Reshaping a minibinder against a CheW domain-containing protein

The target was a CheW domain-containing protein from Gloeomargaritaceae, and the sequence shown may be just one domain of it. Every structure and binding effect described here was computed, and none was measured.

Target sequence: MVDNSVSLPVPDAPGLEPLAGPPASDAVQGELHLRFRLNTGDELALAATGVQEVIGISPEWITPVPNVPPVVLGAYNFRGQVIWVADLGQFLGFANPLSTSRSEVSVVVVAHEGLTVGLAVDQVVGVDWLDQKGFRPAGPSTAGQAPIILGEWSGQGEGSSRVRLLQPAALLQSGRWIQGTGA

Starting design, a 71-residue minibinder: SEYTTYITIKDPETGDKYSFYLTVYFDEDGELKLELRPDPDMPYEFDDEFYESIKKQFSFFKGVLAAELAQ

In silico complex, binder last:
Amino acid sequence: MVDNSVSLPVPDAPGLEPLAGPPASDAVQGELHLRFRLNTGDELALAATGVQEVIGISPEWITPVPNVPPVVLGAYNFRGQVIWVADLGQFLGFANPLSTSRSEVSVVVVAHEGLTVGLAVDQVVGVDWLDQKGFRPAGPSTAGQAPIILGEWSGQGEGSSRVRLLQPAALLQSGRWIQGTGA
Amino acid sequence: SEYTTYITIKDPETGDKYSFYLTVYFDEDGELKLELRPDPDMPYEFDDEFYESIKKQFSFFKGVLAAELAQ
């Protein structure tokens, strides 16, 4: 008998520290997630195992590139490799462009099938355990966006706003990258 | 038809500028091609890994680039 289906998502990304350790033995099992906000105040989460790194980038190091989708802020030299940095709020259709007046842009680096991309966000909240029992899967999304948002947690002990789960693989495979060119 | 754009990417650790021309065109077989040519005035050579990363990232937008060229 080797069927021990224990979720073991431990943060591998440098510089990430859990806001709290795993819950006590009587707590609901969860997975570590990176939590972050868009400039609308909307809160999202990614499974920590899907995050390569969280970095702060001065906007001057992001090179705008012509003829790529407008949600792409530009190219960035990440550890000797070029990656795209995209404004996640604009990509999702939720937010106005991130402000360029700040000295640093928070970027969540994700990868899927050999492609690495930086997702620019307004604020990184931290790494936290999210209770899987509180998770409500999303219904069908609007056209062209399924399944980028997998579902949400609402009222995580605060009675406050929801936290929505982002799927990086679906994001990187989305048709939104193509249709957003508006030439 | 084809188009060419000039791109400079800075190394955040050294401040070095990596400048190159990106040319996008359809070849004789109708396949979309991307060519990168370092700026001839740039004083250093590009790392092969750096070049491959650029090709990979731009190839992610191959459909967008093809649509622009067809205009």

The binder sat on the target mainly through its first strand and its helix. On the strand, Thr8 made a backbone hydrogen bond to target Thr63, while Ile9 lay against target Ala75, Asn77 and Val82. Binder Lys10 and, in the following loop, Pro12 rested on target Trp61.

Along the helix, binder Phe50, Ser53 and Ile54 gathered around target Val82, and Gln57 hydrogen-bonded to target Trp84 and Thr116. Binder Phe58, Phe60, Phe61 and Val64 covered a hydrophobic surface that included target Trp84, Trp177 and Ile178. Each design below was built on the incumbent, the best design up to that point, and compared with it.

1. Tyr3→Ala/Phe46→Leu/Glu68→Pro scored far below the incumbent, and no reliable binding mode emerged. Binder Tyr3 had rested on target Asn67, Glu68 had only grazed that residue, and loop residue Phe46 had no consistent partner. Alanine removes an aromatic contact surface and proline disrupts helical hydrogen bonding, but the loss could not be assigned to any one mutation.

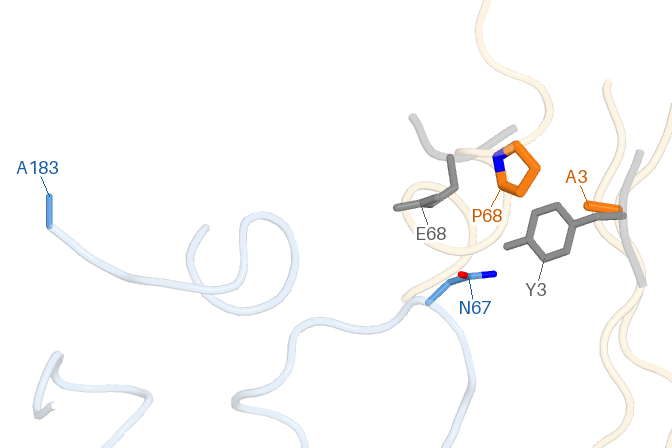
Tyr3→Ala and Glu68→Pro near target Asn67 and Ala183, with old side chains in gray, new ones in orange and target residues in blue. Throughout, dashed lines are the polar contacts of just the one model drawn; the discussion ignores those that don't recur across predictions.

2. Lys10→Gln/Phe58→Tyr/Val64→Glu was inferior by the score, with its placement uncertain. The original residues had met target Trp61, the Val65/Trp84 pair and Ile178, respectively. A hydroxyl at binder position 58 or a charge at 64 may have been costly to bury against these nonpolar partners, though neither was tested alone.

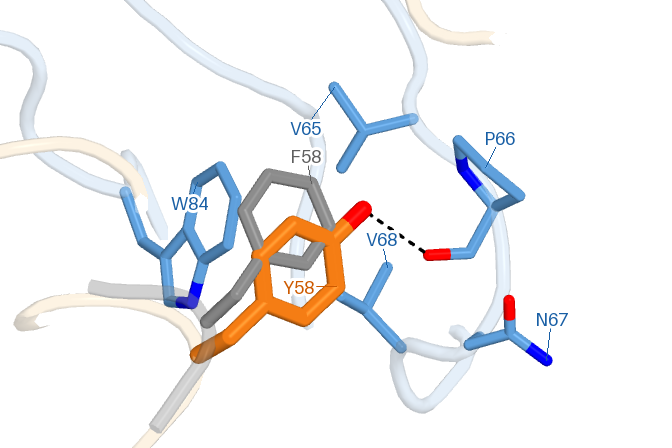
Phe58→Tyr beside target Val65, Pro66, Asn67, Val68 and Trp84.

3. Thr8→Asn was predicted to be damaging, and the complex could not be modelled with confidence. Binder Thr8 had bonded to target Thr63 through its backbone, which asparagine could also do in principle. The effect may therefore have been indirect, since β-branched threonine favors a strand more than asparagine does.

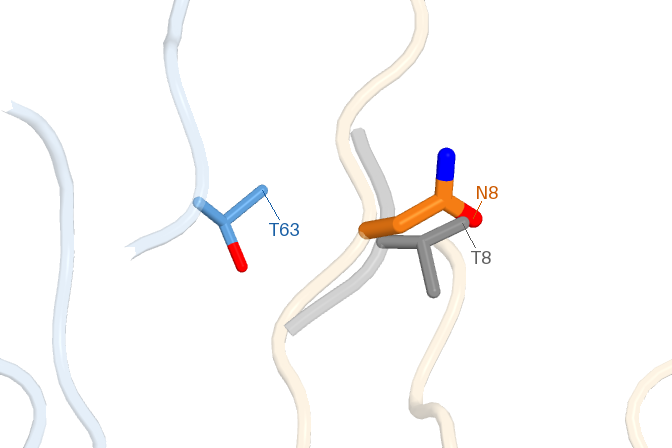
Thr8→Asn beside target Thr63.

4. Phe61→Trp brought a large predicted loss and left no dependable pose. On the binder helix, Phe61 had nestled among target Val68, Pro69, Val72, Trp84 and Trp177. The bulkier indole probably did not fit this enclosed hydrophobic site.

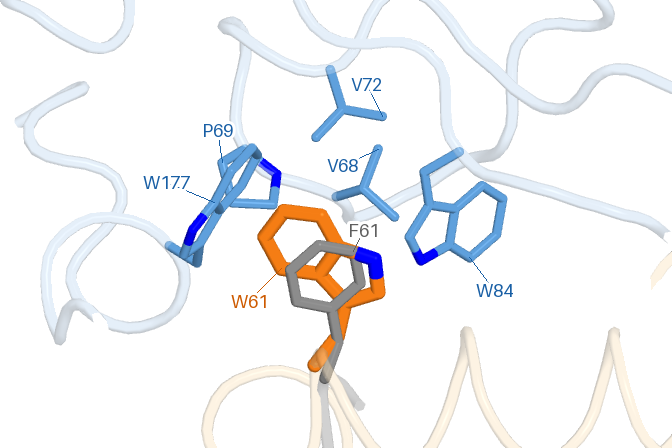
Phe61→Trp among target Val68, Pro69, Val72, Trp84 and Trp177.

5. With Leu36→Val, predicted affinity decreased sharply, and the binder's position became uncertain. Leu36, on its third strand, had made no lasting contact with the target, so the interface contacts did not explain this result.

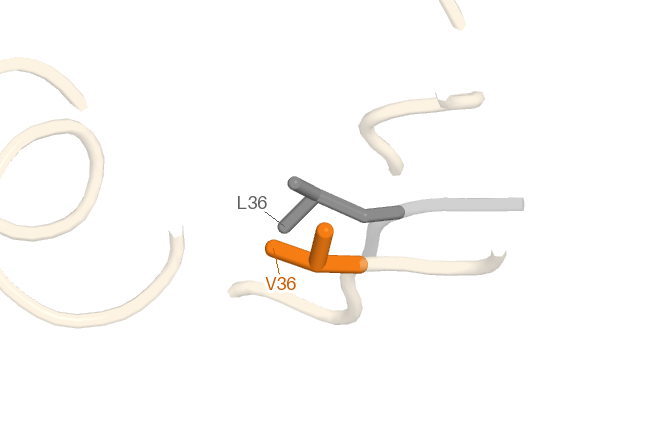
Leu36→Val, with no target residue near enough to be drawn.

6. Lys10→Thr/Pro12→Met/Gln57→Val was far inferior by the score and yielded no trustworthy complex. Binder Lys10 had touched target Trp61, and Pro12 had fitted against Trp61, Tyr76 and Asn77. Valine cannot reproduce the side-chain hydrogen bonds from binder Gln57 to target Trp84 and Thr116. That was one plausible cause, although the other mutations may have contributed.

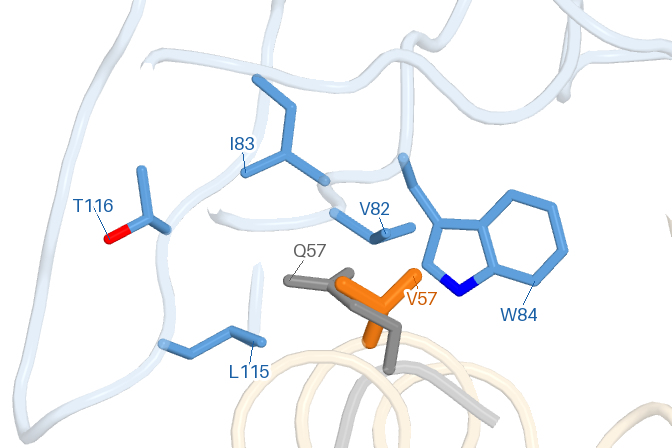
Gln57→Val beside target Val82, Ile83, Trp84, Leu115 and Thr116.

7. Phe50→Tyr/Gln57→Lys/Glu68→Gln was predicted to be severely damaging, with no well-defined docking. Binder Phe50 had leaned on target Val82, while Glu68 had been marginal to the interface. The amide of Gln57 can both donate and accept hydrogen bonds, whereas lysine only donates and brings a charge. This may have suited the target backbone poorly, but the mutation was not isolated.

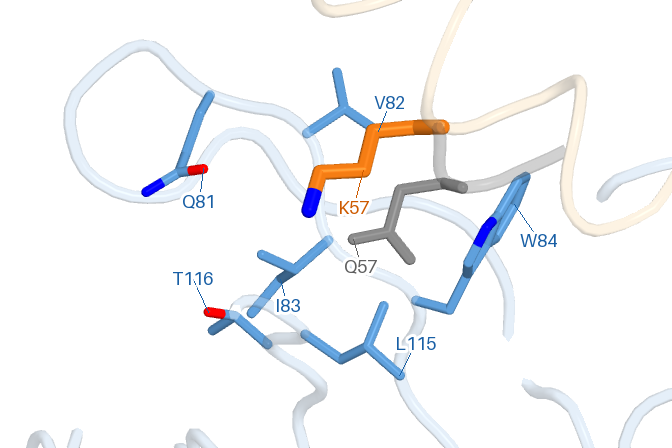
Gln57→Lys beside target Gln81, Val82, Ile83, Trp84, Leu115 and Thr116.

8. Pro12→Lys/Ile54→Leu/Lys56→Gly scored well below the incumbent and could not be placed reliably. It took away the binder's proline ring near target Trp61 and Tyr76, reshaped a contact with target Val82, and removed the side chain that had bonded to the backbone of target Gly114. Glycine also tends to destabilize helices. Any of these effects could have mattered.

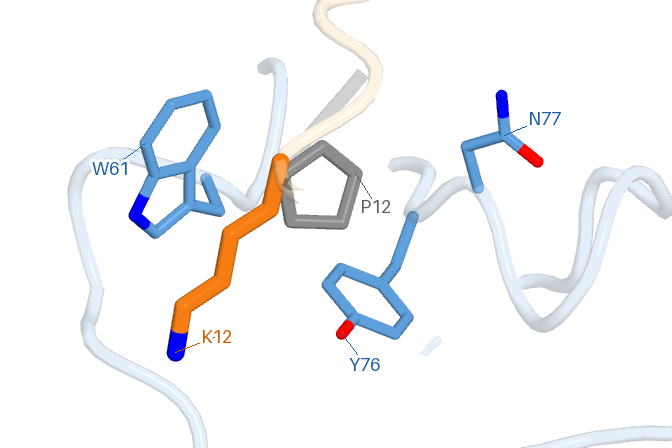
Pro12→Lys beside target Trp61, Tyr76 and Asn77.

9. Asp11→Glu produced a large predicted loss, and the model settled on no convincing arrangement. Binder Asp11 had only brushed target Trp61 and Asn77, so its contacts offered little explanation. Because the charge was unchanged, the shorter side chain may have helped shape the adjoining binder loop.

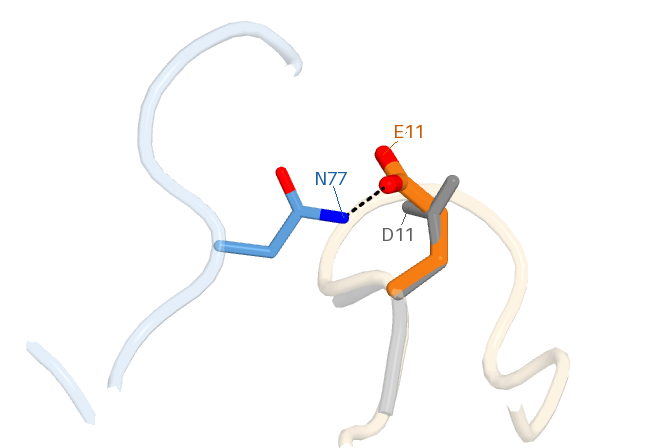
Asp11→Glu near target Asn77.

10. Tyr18→Leu lowered predicted affinity. On the binder's second strand, tyrosine and leucine alike made only glancing contact with target Asn77, leaving the decrease unexplained by the interface. The starting design remained the incumbent.

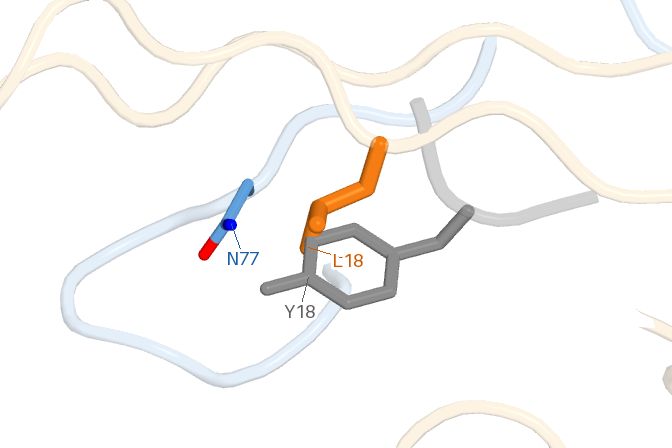
Tyr18→Leu near target Asn77.

11. Lys10→Pro gave a large predicted gain and became the incumbent. Like lysine, proline lay against target Trp61. Elsewhere, binder Phe50 picked up a contact with target Gly80, and Leu65 one with target Asn67. Proline rings pair well with aromatic faces and restrict the backbone, so this one may have held the strand in a shape suited to binding.

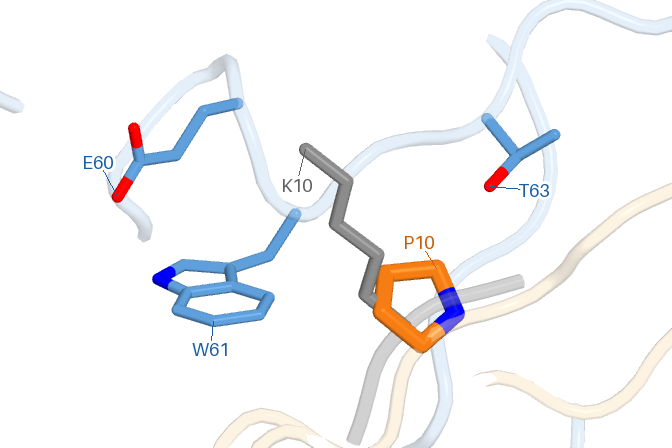
Lys10→Pro beside target Glu60, Trp61 and Thr63.

12. Val64→Ser was superior by the score and was carried forward alongside Pro10. The binder helix traded valine's contact with target Ile178 for a hydrogen bond to the backbone of target Gly180. Binder Ile9 gained target Thr63 but lost Val82, Phe60 gained Gly114 but lost Trp177, and Phe61 lost Val72. A small, neutral hydroxyl may have suited this edge of the site, although the wider shifts could also have contributed.

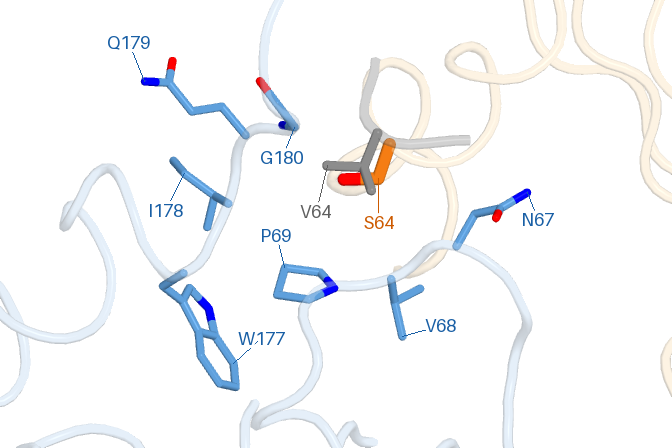
Val64→Ser near target Asn67, Val68, Pro69, Trp177, Ile178, Gln179 and Gly180.

13. Pro10→Ala scored far below the incumbent, which kept its proline. Alanine still touched target Trp61, but binder Phe50 lost target Asn77 and Gly80, and Lys56 lost Gly114. Contacts gained from binder Tyr3 to target Asn67, including a hydrogen bond, and from Ile9 to target Val82 did not compensate. This suggested that proline's earlier advantage came from its ring and rigidity, beyond simply removing lysine's charge.

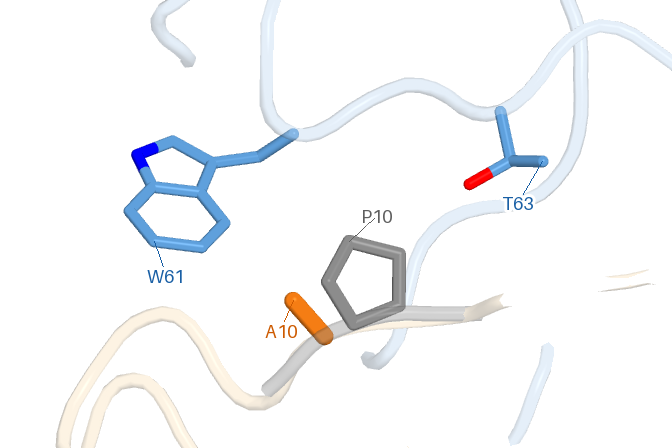
Pro10→Ala beside target Trp61 and Thr63.

14. Glu45→Lys/Lys56→Arg/Gln57→Asn was a predicted loss and was not kept. Binder position 45 stayed out of steady contact, and Arg56 only skimmed target Gly114, where lysine had packed. Asn57 kept the packing and backbone bond to target Trp84, but bonded to the backbone of Val82 in place of Gly114 and Thr116. Binder Ile9 and Phe61 regained target Val82 and Val72, while Phe60 lost Gly114. Asparagine may have been too short to bridge the site, though its share of the loss was unknown.

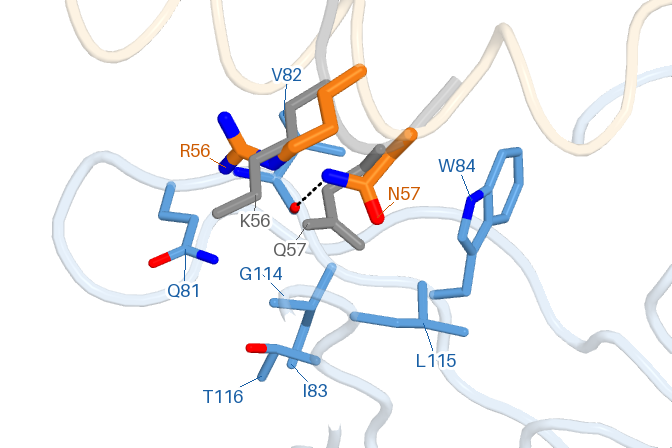
Gln57→Asn and Lys56→Arg beside target Gln81, Val82, Ile83, Trp84, Gly114, Leu115 and Thr116.

15. Thr5→Tyr/Leu36→Val/Phe61→Leu was predicted to be advantageous and became the incumbent. Binder Thr5 had scarcely reached target Pro66, whereas tyrosine lay against it and hydrogen-bonded to Asn67. Leu61 preserved phenylalanine's contacts with target Val68, Pro69, Trp84 and Trp177. Binder Ile9 moved from target Thr63 to Val82, which Ser53 also contacted, and Lys56 bonded to target Gly114 as Gln57 and Phe60 let it go. Tyrosine's reach was a plausible benefit, but no mutation could be credited alone. Val36 had no steady target contact and had scored poorly by itself in design 5, so its effect either depended on context or was outweighed here.

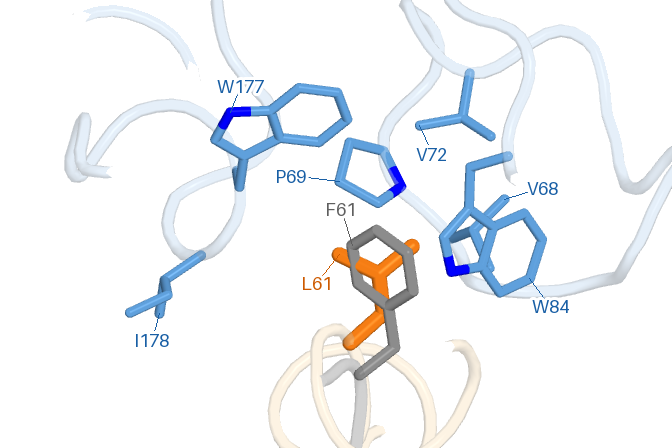
Phe61→Leu among target Val68, Pro69, Val72, Trp84, Trp177 and Ile178.

Design 15 was the best overall, carrying Thr5→Tyr/Lys10→Pro/Leu36→Val/Phe61→Leu/Val64→Ser. It scored far above the starting design, and its interface was predicted with confidence, although the Ser64 hydrogen bond was no longer among its main contacts.

Final sequence: SEYTYYITIPDPETGDKYSFYLTVYFDEDGELKLEVRPDPDMPYEFDDEFYESIKKQFSFLKGSLAAELAQ

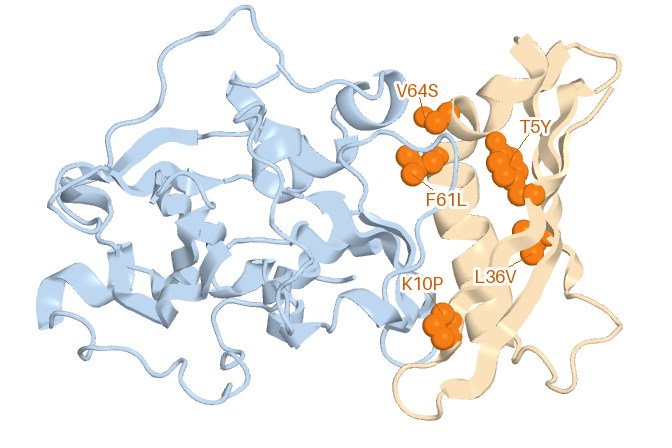
The whole final complex, with the target in pale blue, the binder in pale orange and side chains that differ from the start as orange spheres.

For this target, the predictions favor a binder strand with threonine at position 8 beside target Thr63, a hydrophobic residue at 9 against Ala75 and Val82, and prolines at 10 and 12 against Trp61. Pro10 had the clearest support from single mutations. Tyrosine at 5 appears to suit target Pro66 and Asn67, though it was tested only in combination.

On the binder helix, they favor nonpolar side chains at 50 and 54 around target Val82, and at 58, 60 and 61 over the Trp84 and Trp177 surface, with leucine or phenylalanine at 61. Polar residues serve where they can meet the target backbone: serine at 53, lysine at 56 and glutamine at 57, with serine also preferred to valine at 64. Every design that replaced Gln57 scored lower, although each carried other mutations too.

The predictions argue against tryptophan at binder position 61, alanine at 10 and asparagine at 8. They also caution against changing Asp11 or Tyr18, where substitutions were costly despite little contact with the target.